# Side-chain replacements in a minibinder against a bacterial nucleotidyltransferase

Target, from a bacterial nucleotidyltransferase: MLLLHDIFNSIQKIETYTRDMSFDIFIQDDKTTDAVIRNFEVIGEAANQLPELFCEQNPHIQWRRMADFRNVLVHKYFGVDLQLVWEITQYNLPELKQQIAALLS

Starting minibinder, 67 residues: MLLRFYERAREVMRSMTADELREFREAFIEDFENLRDFYGLGPDNPEAVAILDAFNADVDRLLRERQ

Computed backbone of the complex, before any changes:
Amino acid sequence: MLLLHDIFNSIQKIETYTRDMSFDIFIQDDKTTDAVIRNFEVIGEAANQLPELFCEQNPHIQWRRMADFRNVLVHKYFGVDLQLVWEITQYNLPELKQQIAALLS
Amino acid sequence: MLLRFYERAREVMRSMTADELREFREAFIEDFENLRDFYGLGPDNPEAVAILDAFNADVDRLLRERQ
């Protein structure tokens, strides 16, 4: 399924872009933060397009949270919540990657 | 965390005009509710209720001061 490949590939891109970075370096690197945000948007859009039945058959994966990434990361008056972007990248994406990989295997 | 989101709101409100505060209130509430829901918290969550109450009180106070 192309949507699952889009999610997996975007997670890999985020991991590649942030490899060996500290939070302090990350927040100062606009090129990297823009690229990471773009890939969170790809993940969210792909998750939002998945058939409802497919998501219900895989309830251990937090599809709704993926679809909502943009809504919680980008704000009109605060801009990008870089602390939350970093937290999701470091502490949520590894498990999500493994869950998506299992569906693709 | 919900509290840091409120603390940032207090910081940016310091320089807002009354008109900016009215628009900001609506945007903040929408963003805050999205964040609350993202953490799996319901609308009756005590921390979320307390933060929204404090935020609205702050906005009301500032609007009175800046009219």

The site on the target combines helical residues (R65, F69, N71, V72, Q83, L84, E87 and I88) with a loop bearing H75, Y77, F78 and D81. The binder meets it mainly through its first two helices. Nothing here is measured: all structures and binding effects come from computational prediction.

Each step alters the best design so far, called the reference, and is judged against it. All replacements are in the binder.

## Step 1: F24A

F24, in helix 2, lies against the target's Y77 and F78. I would call F24A a gain in predicted binding, and it becomes the reference.

A24 still touches Y77, and binder E23 now reaches that ring too, although binder R8 stops packing against F78. Removing a bulky ring probably lets the helix settle more comfortably against the loop.

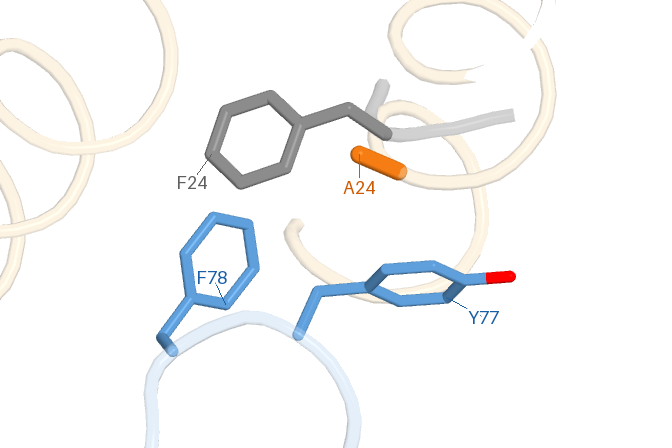
F24A beside target Y77 and F78, with the old side chain gray, the new one orange and target residues blue. The close-ups each come from a single predicted structure, whose polar contacts are dashed; the text follows the consensus of the predictions, so the two can differ.

## Step 2: Y39R

Y39, also in helix 2, only grazes target L84. The Y39R variant is predicted to bind less strongly than the reference and is set aside.

R39 finds no lasting partner. In this model, a flexible, charged side chain apparently offers nothing to make up for the lost ring.

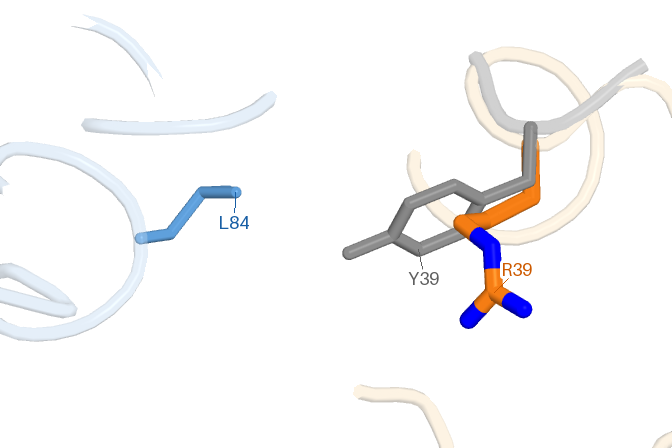
Y39R with target L84.

## Step 3: F38L

F38 in helix 2 rests against target R65, F69, V72 and I88, and its backbone hydrogen-bonds to R65. With F38L, predicted binding falls sharply, so F38 stays.

The variant cannot be placed on the target with confidence. Leucine is hydrophobic but smaller and branched, and probably cannot cover this patch as a flat aromatic ring does.

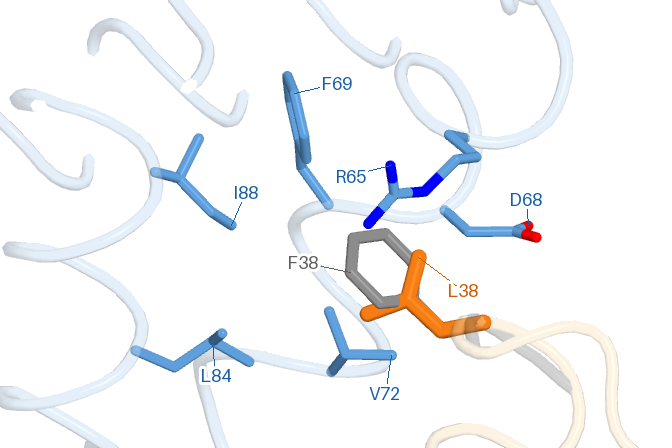
F38L laid onto the reference pose, with target R65, D68, F69, V72, L84 and I88.

## Step 4: L3E+R4H

In helix 1, L3 has no consistent target contact, while R4 forms a salt bridge with target D81 and leans on Q83. Predicted affinity diminishes with L3E+R4H, and the pair is dropped.

E3 likewise makes no stable contact. H4 keeps Q83 but not D81, and binder F5 loses target F78. The start of the helix may be less well seated, but the cost cannot be assigned to either replacement alone.

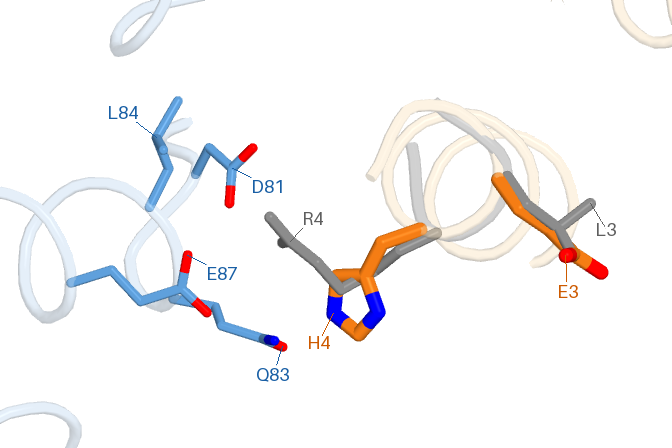
L3E+R4H with target D81, Q83, L84 and E87.

## Step 5: R4H+E33A

R4 again starts out paired with D81 and lying against Q83; E33, in helix 2, does not engage the target. R4H+E33A counts as a gain in modelled binding, and both replacements enter the reference.

H4 now hydrogen-bonds to D81 and packs against both D81 and Q83, while A33 stays out of contact. Binder A24 also reaches target F78, and F38 reaches L84. This suggests a closer fit across the site, though the step does not separate the two contributions.

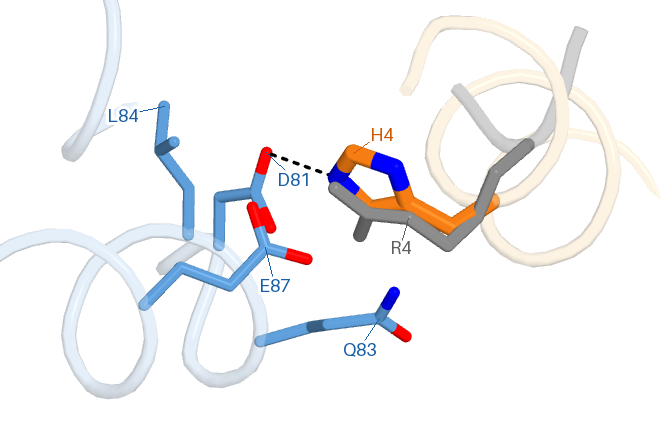
R4H with target D81, Q83, L84 and E87.

## Step 6: F28Y

F28, in helix 2, presses against target F78. The F28Y variant is expected to bind more weakly than the reference and is not kept.

Y28 still meets F78, but binder F38 loses L84. The added hydroxyl may be awkward to accommodate in a nonpolar contact, shifting the helix.

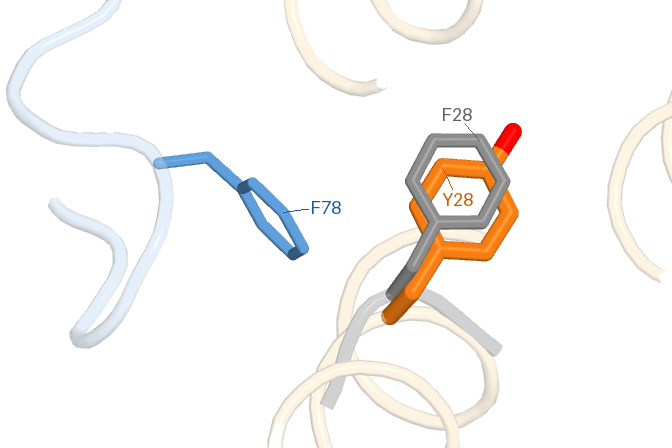
F28Y with target F78.

## Step 7: E23M+D31M

Both residues lie in helix 2. E23 now hydrogen-bonds to target Y77 and packs against it, and D31 does the same with H75. For E23M+D31M, the predicted direction is steeply downward, and the reference stands.

No reliable binding arrangement emerges. Methionine is a poor substitute for a carboxylate as a hydrogen-bond acceptor, which may explain the loss, but either position could be responsible.

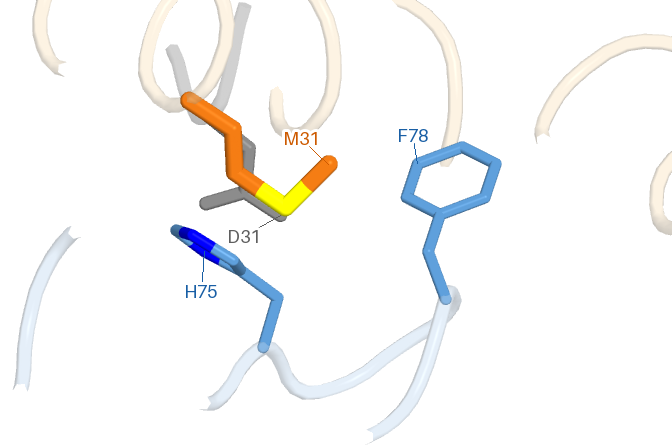
D31M with target H75 and F78.

## Step 8: Y39R

In the present reference, which carries H4 and A33, Y39 hydrogen-bonds to target E87. Predicted affinity improves with Y39R, and the replacement is carried forward.

R39 forms a salt bridge with E87, while binder H4 loses its packing against D81 but keeps the hydrogen bond. The same replacement was unfavorable in step 2. The likely difference is that position 39 now lies within reach of E87, so its charge has a partner.

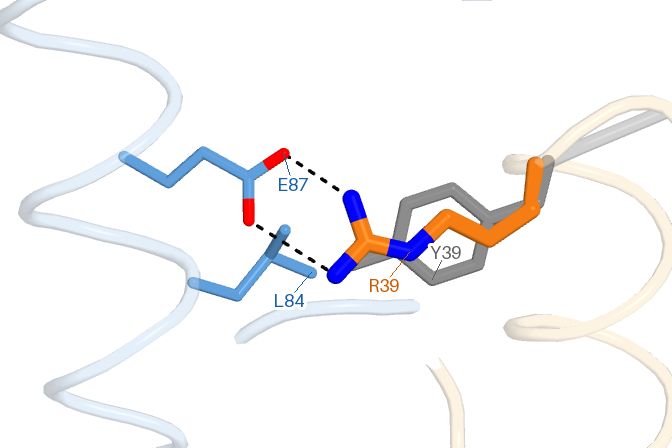
Y39R with target L84 and E87.

## Step 9: F38W+R39F

F38 covers target R65, F69, V72, L84 and I88, and R39 pairs with E87. I would class F38W+R39F as a large loss in predicted binding, and neither replacement is kept.

W38 holds most of the patch and adds a hydrogen bond to the R65 backbone, but loses L84. F39 only brushes L84, and binder H4 loses its bond to D81. Binder M1 gains contact with L84 and E87. The missing salt bridge is a plausible cause, though tryptophan's bulk may also matter.

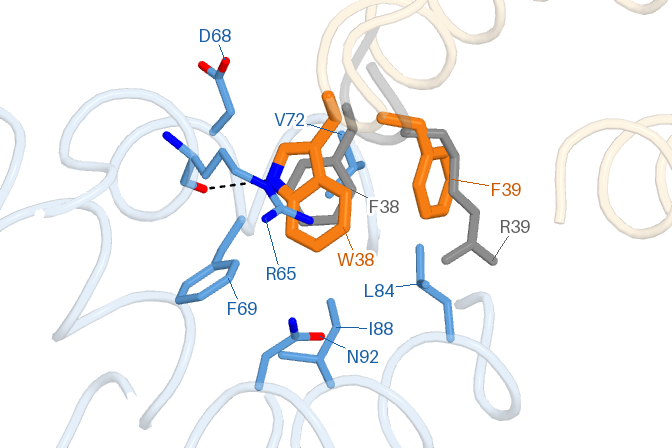
F38W+R39F with target R65, D68, F69, V72, L84, I88 and N92.

## Step 10: A24F

A24 sits against target Y77 and F78. The A24F variant, which restores the starting residue, is predicted to bind far less strongly, so alanine remains.

F24 touches the same rings and binder R8 regains its packing on F78, but E23 no longer lies against Y77. This mirrors step 1 and suggests that a large side chain here holds its neighbors away from the loop.

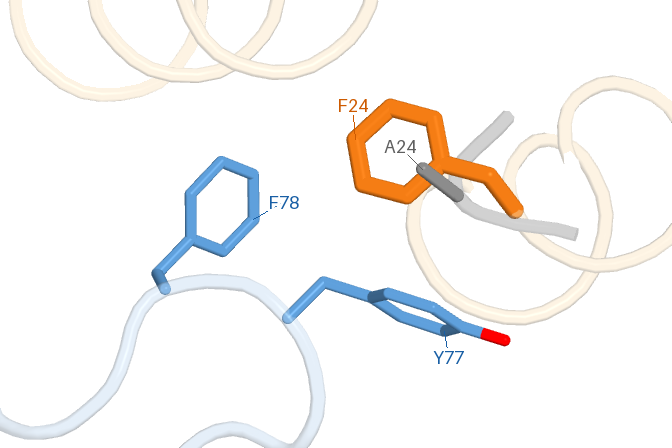
A24F with target Y77 and F78.

## Step 11: A24L+L35Y

A24 contacts Y77 and F78, while L35, farther along helix 2, lightly touches target V72 and L84. With A24L+L35Y, computed binding drops steeply, and the pair is discarded.

The model gives no dependable placement. Both replacements add bulk to the binding face, so crowding is a reasonable inference, though neither is tested alone.

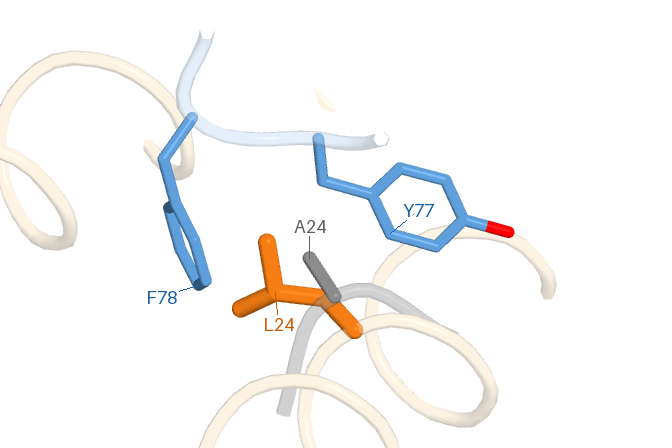
A24L with target Y77 and F78.

## Step 12: E23L

E23 lies against target Y77 and hydrogen-bonds to it. Predicted affinity is about the same with E23L, and the reference keeps its glutamate.

L23 preserves the packing without the hydrogen bond, and binder H4 regains packing against D81. That bond to Y77 therefore seems dispensable, which makes D31M the likelier source of the loss in step 7.

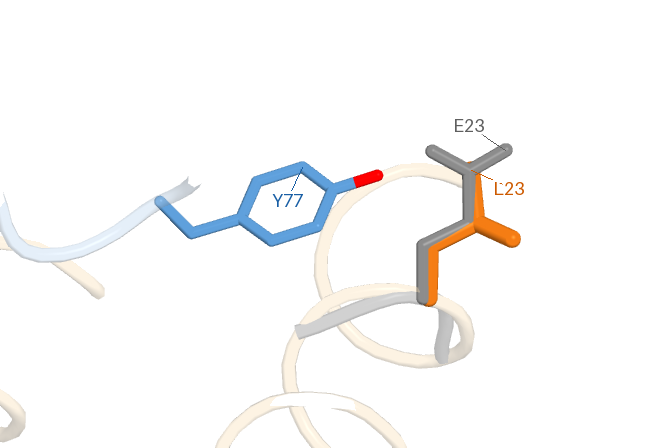
E23L with target Y77.

## Step 13: R39L

R39 makes the salt bridge to target E87. I would call R39L a major loss in modelled binding, and arginine is retained.

L39 only skims target R65. Although binder M1 picks up E87, H4 loses its bond to D81, F5 loses F78 and F38 loses L84. The charge pair appears to steady the interface well beyond its own position.

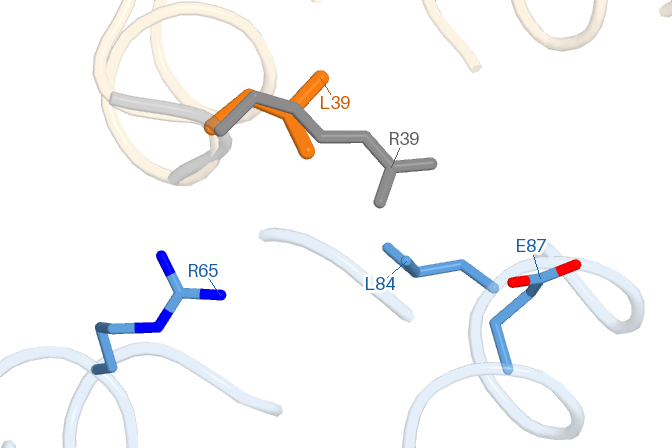
R39L with target R65, L84 and E87.

## Step 14: F5S

F5, in helix 1, packs against target H75 and F78. The F5S variant is expected to bind much more weakly and is set aside.

S5 makes no persistent contact, and binder F38 loses L84. Small, polar serine probably leaves a gap where the phenyl ring supported the target loop.

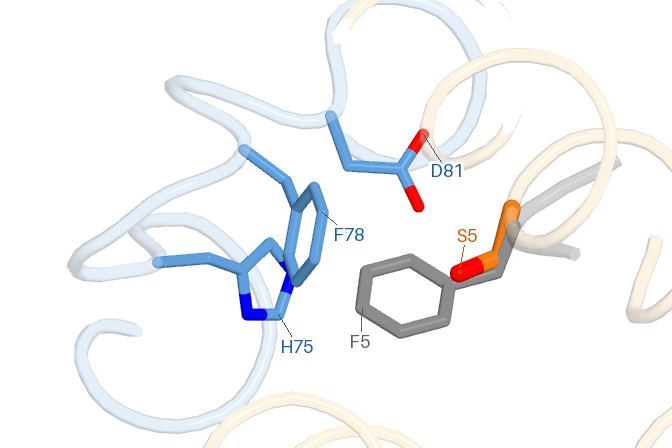
F5S with target H75, F78 and D81.

## Step 15: M16V+D31Q

M16, in the loop after helix 1, touches target Y77; D31 packs against H75 and hydrogen-bonds to it. Predicted binding moves sharply downward with M16V+D31Q, leaving the reference unchanged.

The complex has no well-supported arrangement. Valine may be too short to reach Y77, while glutamine is longer than aspartate and uncharged. Together with step 7, this points toward D31, although both of its replacements come with another change.

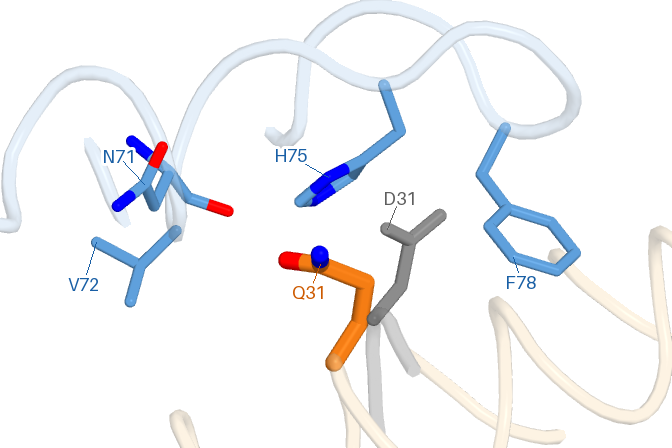
D31Q with target N71, V72, H75 and F78.

## Step 16: H4R

H4 hydrogen-bonds to target D81 and rests on Q83. Predicted affinity declines with H4R, so histidine stays.

R4 restores the salt bridge and keeps Q83, and binder M1 gains L84, but F38 loses it. This single replacement shows that histidine is favored in the present background, perhaps because its shorter reach permits a closer fit.

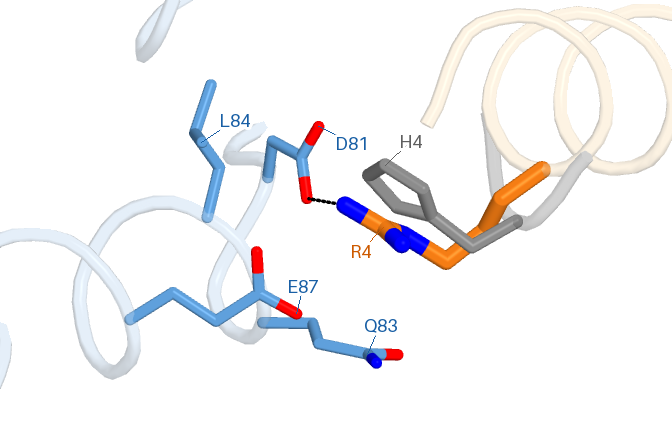
H4R with target D81, Q83, L84 and E87.

## The final design

The best design is the one from step 8, carrying R4H+F24A+E33A+Y39R. Its modelled interface is confident, and its predicted binding is far better than that of the start.

Final sequence: MLLHFYERAREVMRSMTADELREAREAFIEDFANLRDFRGLGPDNPEAVAILDAFNADVDRLLRERQ

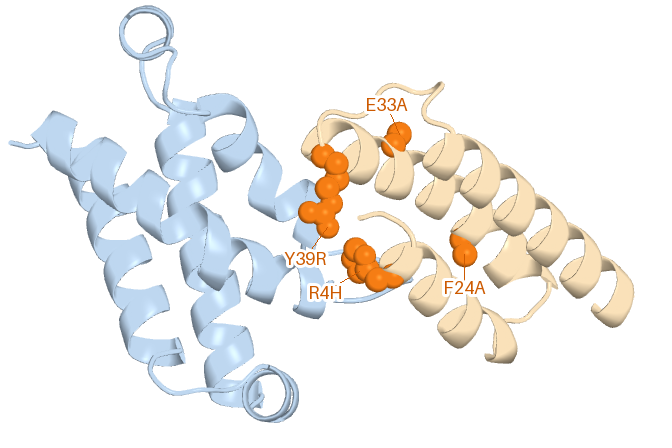
The whole final complex, with the target pale blue, the binder pale orange and the side chains that differ from the start as orange spheres.

## What this target wants from a binder

At the target's loop, the predictions favor aromatic packing combined with room for a close approach. Binder F5 meets H75 and F78, and F28 meets F78; serine at 5 and tyrosine at 28 are both disfavored. Position 24 is best kept small, with alanine lying against Y77 and F78. Binder R8, A9, M16 and A27 complete the contacts around these rings, while position 23 tolerates either glutamate or leucine.

On the helical patch formed by target R65, F69, V72, L84 and I88, the predictions favor phenylalanine at binder position 38. Leucine is a poor substitute, and tryptophan is tested only within an unfavorable pair.

Among the polar contacts, they favor histidine at 4 for target D81 and, less certainly, aspartate at 31 for H75. Arginine is preferred at 39 provided it can reach E87, and hydrophobic replacements there are best avoided. A salt bridge is not automatically an advantage: it accompanies a predicted gain at position 39 and a predicted loss at position 4, so each charge must be judged with the packing around it.